Q: How does an antibody grip a largely helical surface where acids, lysines and asparagines surround just a few hydrophobic side chains? That is the problem at this site on a MazG nucleotide pyrophosphohydrolase domain-containing protein from Fusobacterium.

The target sequence is: MIKYNSDIEILLNNQSSEVNKTIVIEELSELQKEICKDLRGYYRREEIKEEMADVYICLQLLKEIYNFSDEELEKMYRRKMIRNIQRIKEG

The starting antibody Fv is: VH: EVQLQQSGAELVKPGASVKLSCKASGYTFTNYDMHWVKQRPGRGLEWIGRIHPGIDLTKYNLKFKSKATLTVDKPSSTAYMQLSSLTSEDSAVYYCARQGGPGLRGILYWGQGTTLTVSS VL: QAVVTQESALTTSPGETVTLTCRSSTGAVRYDNYANWVQEKPRHLFTGLIGGVNNRVPGVPARFSGSLIGNKAALTITGAQTEDEAIYFCALRHDTDWVFGGGTKLTVL

Predicted starting complex, target first:
Amino acid sequence: MIKYNSDIEILLNNQSSEVNKTIVIEELSELQKEICKDLRGYYRREEIKEEMADVYICLQLLKEIYNFSDEELEKMYRRKMIRNIQRIKEG
Amino acid sequence: EVQLQQSGAELVKPGASVKLSCKASGYTFTNYDMHWVKQRPGRGLEWIGRIHPGIDLTKYNLKFKSKATLTVDKPSSTAYMQLSSLTSEDSAVYYCARQGGPGLRGILYWGQGTTLTVSS
Amino acid sequence: QAVVTQESALTTSPGETVTLTCRSSTGAVRYDNYANWVQEKPRHLFTGLIGGVNNRVPGVPARFSGSLIGNKAALTITGAQTEDEAIYFCALRHDTDWVFGGGTKLTVL
Repeated sequence: MIKYNSDIEILLNNQSSEVNKTIVIEELSELQKEICKDLRGYYRREEIKEEMADVYICLQLLKEIYNFSDEELEKMYRRKMIRNIQRIKEG
Repeated sequence: EVQLQQSGAELVKPGASVKLSCKASGYTFTNYDMHWVKQRPGRGLEWIGRIHPGIDLTKYNLKFKSKATLTVDKPSSTAYMQLSSLTSEDSAVYYCARQGGPGLRGILYWGQGTTLTVSS
Repeated sequence: QAVVTQESALTTSPGETVTLTCRSSTGAVRYDNYANWVQEKPRHLFTGLIGGVNNRVPGVPARFSGSLIGNKAALTITGAQTEDEAIYFCALRHDTDWVFGGGTKLTVL
């Protein structure tokens, strides 16, 4: 998990939750777009890195908007990882 | 421990300006918004505005935009509010209050208040 | 501008459960209005109790809890004590601005 950075408060306090959620949707779409280009043979390493960084920021925004603790998310992450591995072993 | 120490009571004349101070300790001053709040008897609490001390970014309640100016001095961990063109309507107790951290969004750590009396 | 409304006064007894509410003129209170609650005791002593709707400020007694109930934010005191006699304000964020409620005077008899 990315450690809390108080700079996220600037985004949270100066933009409404609706604006921040809209930005999240846009950034997720931009990462999706770059992965789609790669799958079509147009790999752009720097752009993927940029969009991954934007998505990291977005996940921290959502964590604060929805009021999740790091402990809660870590616990859910571990549970989901176990389930994903189980599906591979069964599959 | 978050502590906010406000300046002492002020008695001023109409038309003057005053600058109230709020010295912060017990946390990293530049990391959290500082809010200012006005309290008059029978009028409840009014949010004046906030400042992010790290980058001096302010937001004001429109009602107070031409009345209040928020600033900070980073080296002394002190927030300031200047009130201009004072009238009797500005007589109140004024608070600084720090915003809560992760999961605790809100106006939660309060100073002791500064009483301002505007009298002719 | 949004108006935030609280009960003007409530009376309870030691050991009782009491719930204070906080309503917005703009509609249902949501998690992203970041309801927060502060207690005012005599001589302008303000103590933050709850932020982010339902999270207690460190050091605040467990009898204080926050929630969303119906269209309102709520502060519940489970097992009220005589020292809980105070004025309680909620605040809500609308867009990027904060609005305080009028405050509830809680009397503990």

A: Polar groups give up water when buried, so they generally need new partners. All structures and outcomes here are computed rather than measured, with each mutation's effect inferred from how a model rates the predicted interface. HC and LC mark the antibody's heavy and light chains, each numbered sequentially, and residues without a chain label are the target's.

Q: What does HC R50K in CDR-H2 do together with LC G52D in CDR-L2?

A: The variant scores below the starting sequence, which remains the parent. HC R50 hydrogen-bonds to N14 and the backbone of N13, while the LC G52 backbone bonds to N67. Lysine offers fewer donor groups and aspartate adds bulk and charge, but the variant has no reliable placement to show which matters.

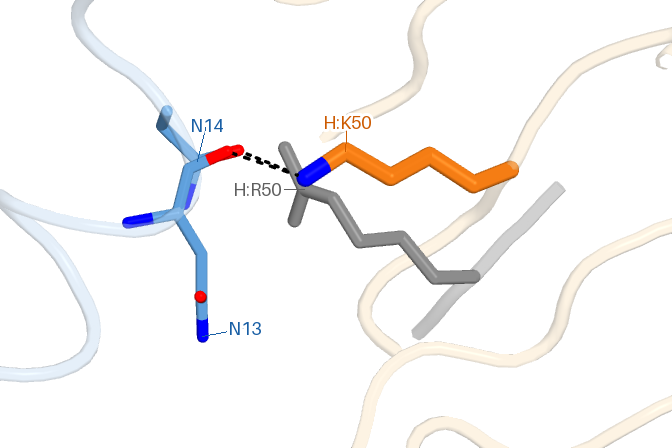
HC R50K beside target N13 and N14, with the old side chain gray, the new one orange and target residues blue. Here and below, any dashes link polar atoms that lie close in one sampled model; a bond that most other predictions lack is treated as absent in the text.

Q: What about HC G103L in CDR-H3 with LC D32E in CDR-L1?

A: The pair is predicted to be tolerated, with no gain, and is not kept. Leucine rests against N67 and S69, where glycine only grazes the target. Glutamate preserves the salt bridge to K21 but drops the hydrogen bond to S17, and LC Y31 loses its bond to K21. Gains and losses may cancel.

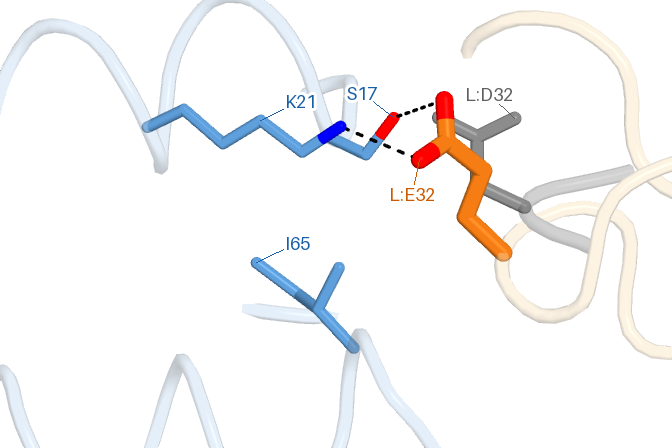
LC D32E with target S17, K21 and I65.

Q: And HC P102S with LC Y34H, in those same loops?

A: Predicted affinity increases, and both enter the parent sequence. Serine keeps proline's contact with Y4 and adds hydrogen bonds to K63 and D70. Histidine lies against I65 and bonds to N67, where tyrosine makes only glancing contacts. Both supply polar partners, so either could account for the gain.

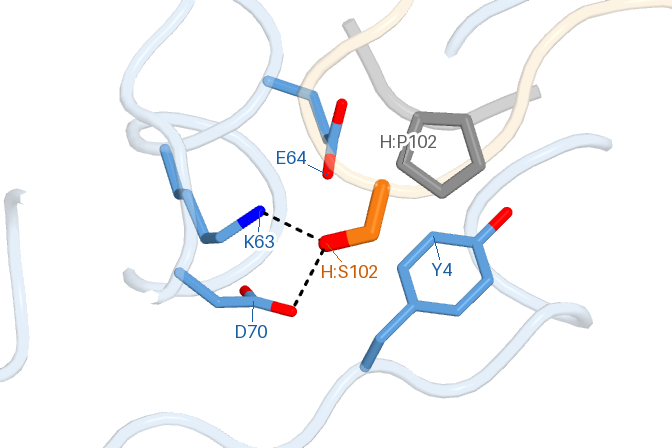
HC P102S with target Y4, K63, E64 and D70.

Q: How does HC L104F with LC D32N/R93G/T96I fare?

A: It scores far below the parent sequence, with no dependable binding pose. In the parent's CDR-L3, LC R93 bonds to the backbone of L12 and Q15, and LC T96 sits against N14 and Q15. LC D32 bonds to S17, while HC L104 just brushes E64. Glycine cannot replace arginine's bonds, a plausible cause, though four simultaneous mutations obscure the blame.

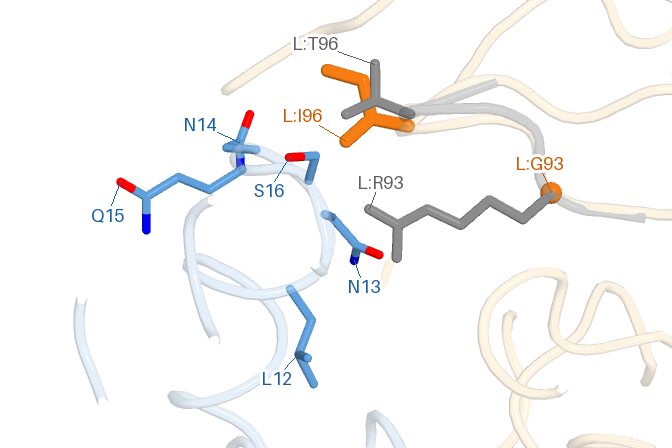
LC T96I and LC R93G with target L12 through S16.

Q: What happens with HC R50L/H52Y in CDR-H2?

A: Predicted affinity is essentially unchanged, so the parent sequence stays. Leucine still touches N13 but gives up arginine's hydrogen bonds. Where histidine meets only I10, tyrosine spreads across S6, D7, E9 and I10, bonding to S6 and D7. That broader hold on the helix may offset the loss.

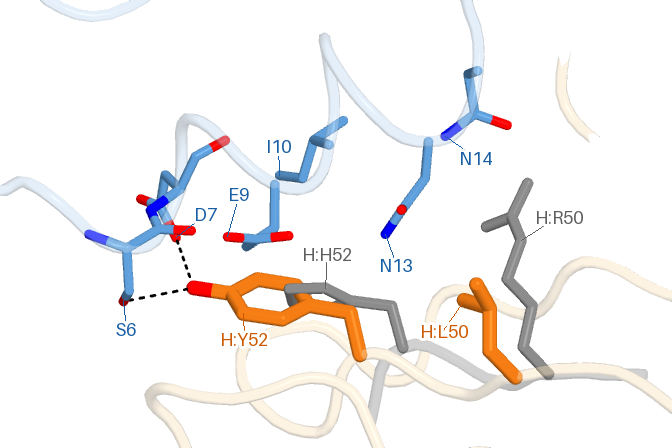
HC H52Y and HC R50L with target S6, D7, E9, I10, N13 and N14.

Q: What of LC Y31R/D32W/H34R/N55R, across CDR-L1 and CDR-L2?

A: This is predicted to be severely damaging, and no convincing complex emerges. In the parent, LC Y31 covers I65 and Y66, LC D32 bonds to S17, and LC H34 and LC N55 bond to N67. Adding three arginines and removing an acid makes this region much more positive, which probably suits neither K21 nor the hydrophobic patch.

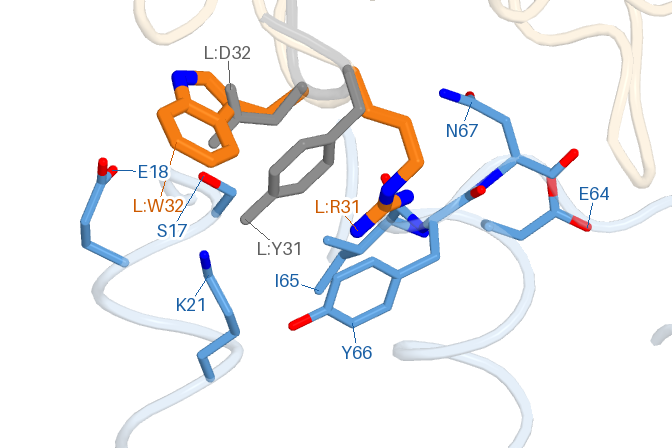
LC Y31R and LC D32W laid onto the parent's pose, with target S17, K21, I65, Y66 and N67.

Q: And LC D32E/R93N?

A: Predicted affinity decreases sharply, leaving the pose uncertain. LC D32E is tolerated in an earlier background, so suspicion falls on LC R93N. Asparagine can donate hydrogen bonds, but it may be too short to reach the backbone of L12 and Q15 as arginine does.

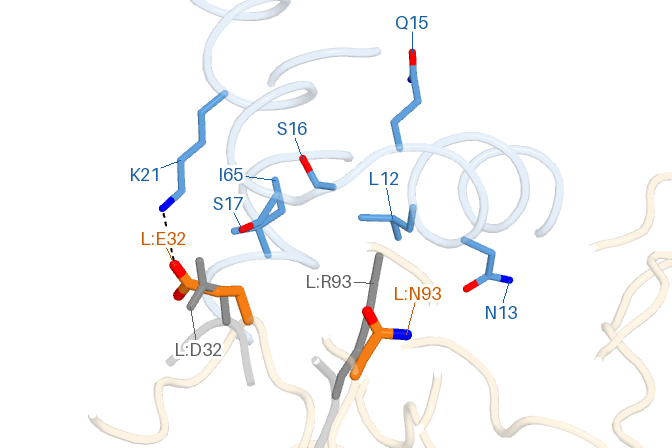
LC D32E and LC R93N with target L12, Q15, S17 and K21.

Q: What comes of HC R105V with LC R30N/V53Y/T96D?

A: The variant scores far below the parent sequence and cannot be placed with confidence. HC R105, in CDR-H3, forms salt bridges with E9 and E64, which valine cannot do. Any relief from removing LC R30's charge near K21 is apparently outweighed. Extra bulk at LC 53 near N67, or an acid at LC 96 beside N14 and Q15, could also contribute.

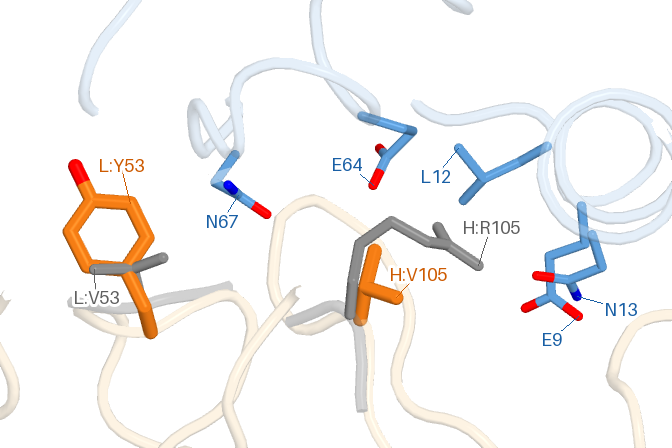
HC R105V and LC V53Y with target E9, L12, N13, E64 and N67.

Q: How about HC L104F with LC Y31R?

A: That pairing is predicted to be very damaging, without a trustworthy pose. LC Y31 lays its ring on I65 and Y66 and hydrogen-bonds to K21, so arginine would put a positive charge near that lysine. HC L104 hardly contacts the target, but both variants carrying phenylalanine there fare badly, so that mutation cannot be cleared.

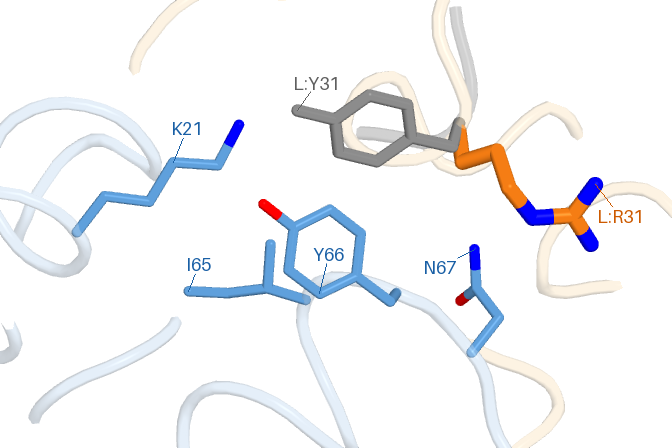
LC Y31R with target K21, I65, Y66 and N67.

Q: What does HC R50L/H52Y/I55K with LC R93K give?

A: It is predicted to be advantageous, and all four mutations join the parent sequence. HC L50 and HC Y52 repeat the contacts they make as a neutral pair, which points to the added lysines. HC K55 retains isoleucine's contact with I10 and gains a salt bridge to D7. LC K93 keeps the bond to the L12 backbone but loses the one to Q15. The salt bridge is an appealing explanation, although neither lysine is tested alone.

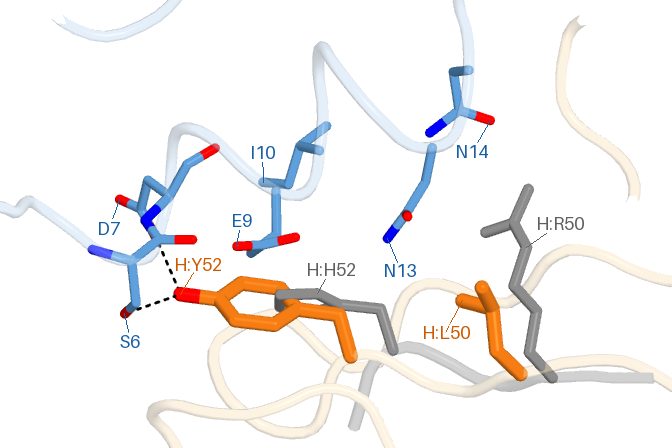
HC H52Y and HC R50L against target S6, D7, E9, I10, N13 and N14.

Q: From there, what is the effect of LC D32I/T96S?

A: Predicted affinity decreases steeply, and the modelled arrangement is unreliable. Isoleucine can reproduce neither aspartate's hydrogen bond to S17 nor its salt bridge to K21. Serine lacks threonine's methyl group, which may loosen the fit against N13, N14 and Q15.

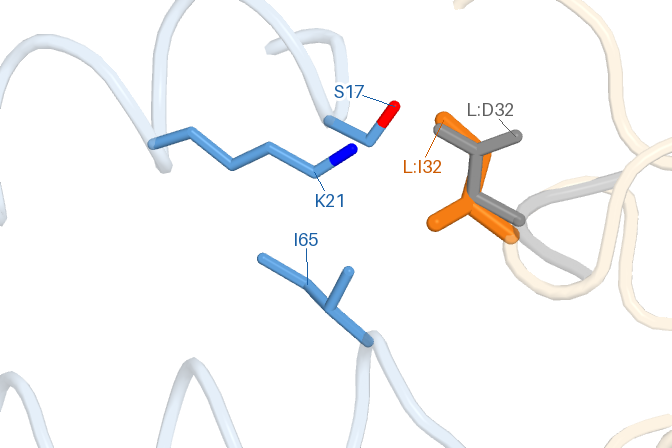
LC D32I laid onto the parent's pose, with target S17, K21 and I65.

Q: And HC L50R/Q99S?

A: It scores below the parent sequence. The restored arginine regains its hydrogen bonds to N13 and N14, while neither residue at HC 99, in CDR-H3, holds a steady contact. HC Y52 loses its packing on S6, and LC Y31 its packing on K21, but the contacts do not clearly explain the decline. More hydrogen bonds need not mean higher predicted affinity.

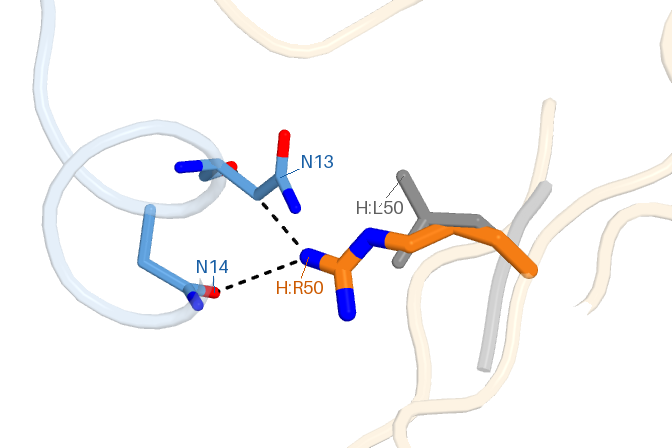
HC L50R with target N13 and N14.

Q: What about HC L57N in CDR-H2 with LC G52N?

A: These are predicted to be highly damaging, with no credible pose. HC L57 makes a hydrophobic contact with I10, for which asparagine is probably a poor substitute. LC G52 only skims N67, but both variants that give it a side chain decline, so space or backbone geometry may be limiting there.

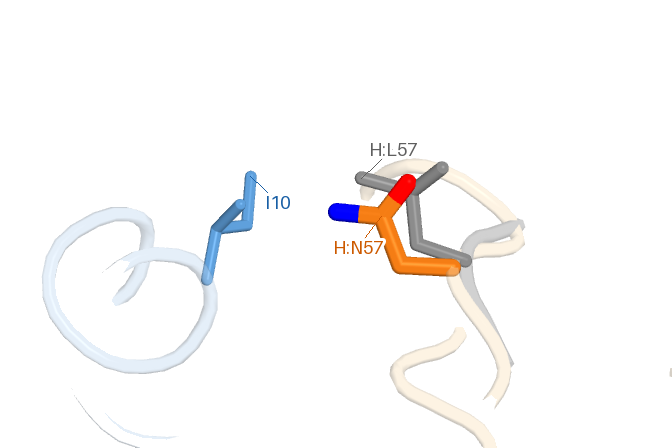
HC L57N laid onto the parent's pose, with target I10.

Q: How does HC D56E/Q99S compare?

A: It scores above the parent sequence, and both mutations are carried forward. Neither position has a lasting target contact before or after, so the contacts leave the gain unexplained. An indirect effect on CDR-H2 or CDR-H3 is possible. HC Q99S also appears in a losing variant, and its own contribution is unknown.

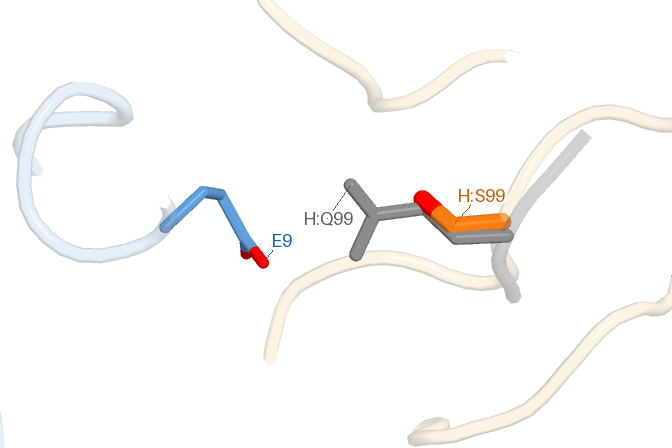
HC Q99S with target E9.

Q: What happens with HC L50I and LC Y31W?

A: Predicted affinity decreases greatly, and the antibody's position becomes uncertain. Tryptophan is larger than tyrosine and lacks the hydroxyl for K21, so it may fit poorly over I65 and Y66. Isoleucine branches closer to the backbone than leucine and could disturb the contact with N13.

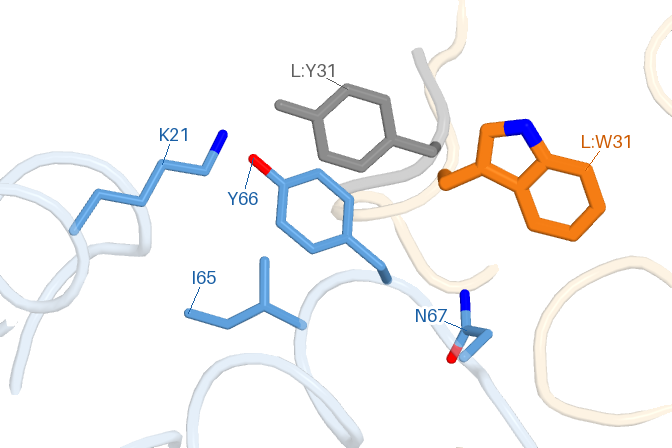
LC Y31W with target K21, I65, Y66 and N67.

Q: And HC R105S with LC T96G?

A: This variant scores far below the parent sequence. Serine loses the salt bridges to E9 and E64 and merely grazes N67. Glycine keeps only a trace of threonine's contact with N13, N14 and Q15. HC K59 now meets N13, but that apparently cannot make up for trimming two contact residues.

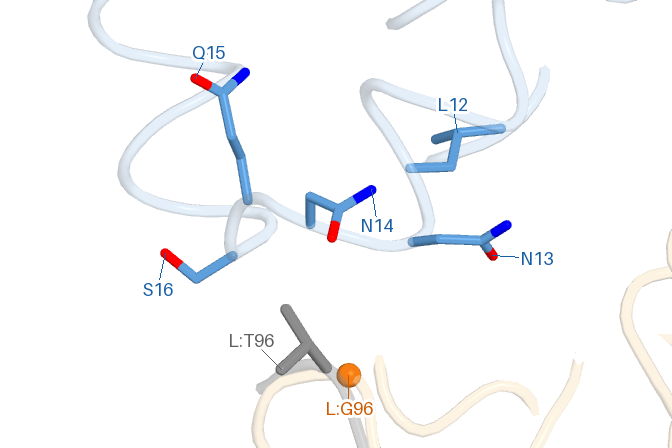
LC T96G with target L12 through S16.

Q: What about HC D33A/G103S, in CDR-H1 and CDR-H3?

A: The pair is predicted to be strongly damaging. Alanine removes a like charge near E9, but also the hydrogen bond to N13, and HC L50 loses touch with N13 too. Serine keeps glycine's backbone bond to E64 and adds a bond to the backbone of F68. The weakened hold on N13 seems the likelier cause, though neither mutation is isolated.

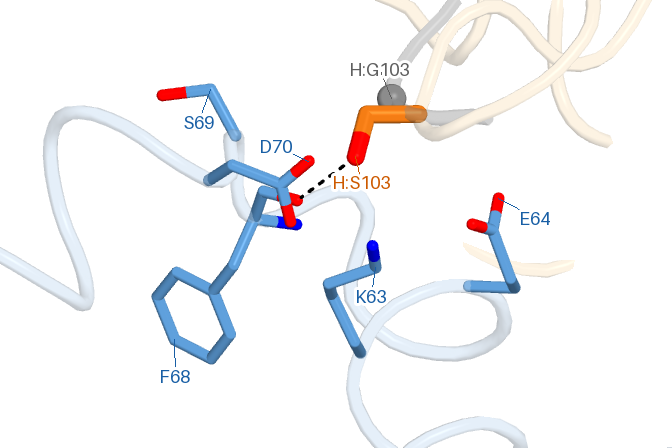
HC G103S with target K63, E64, F68, S69 and D70.

Q: Which design is best overall?

A: The one carrying HC R50L/H52Y/I55K/D56E/Q99S/P102S and LC Y34H/R93K. It scores far above the start, with a confidently predicted interface.

Its sequence is: VH: EVQLQQSGAELVKPGASVKLSCKASGYTFTNYDMHWVKQRPGRGLEWIGLIYPGKELTKYNLKFKSKATLTVDKPSSTAYMQLSSLTSEDSAVYYCARSGGSGLRGILYWGQGTTLTVSS VL: QAVVTQESALTTSPGETVTLTCRSSTGAVRYDNHANWVQEKPRHLFTGLIGGVNNRVPGVPARFSGSLIGNKAALTITGAQTEDEAIYFCALKHDTDWVFGGGTKLTVL

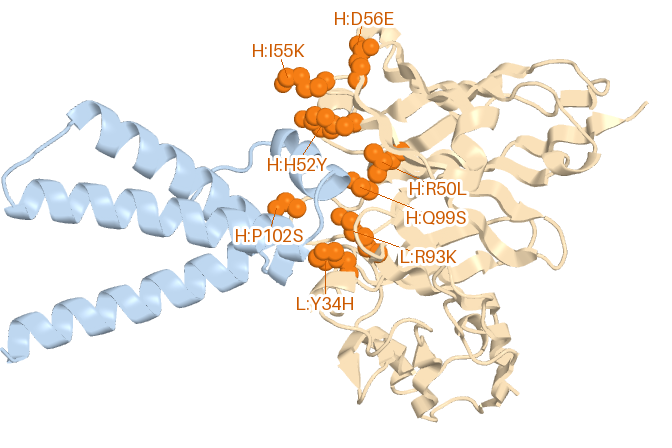
The whole final complex, with the target pale blue, the binder pale orange and side chains that differ from the start as orange spheres.

Q: So what does this target want from a binder?

A: Along the helix from S6 to N14, the predictions favor tyrosine at HC 52 for broad packing and hydrogen bonds, lysine at HC 55 facing D7, and leucine at HC 57 on I10. Around N13 they favor leucine at HC 50 and a hydrogen-bonding aspartate at HC 33, despite the nearby E9. In CDR-H3, they prefer arginine at HC 105 to span E9 and E64, with serine at HC 102 bonding near K63.

On the light chain, they favor tyrosine at LC 31 over I65 and Y66, an acid at LC 32 for K21, and polar partners for N67 at LC 34 and LC 55. LC 93 suits a long, positive donor that reaches the L12 backbone, and LC 96 suits threonine.

The predictions argue against shortening HC 105 or LC 93, adding positive charge near K21, making HC 57 polar, or replacing LC Y31, LC G52 or LC T96. Because every variant combines mutations, these preferences are firmer as a set than for any single position.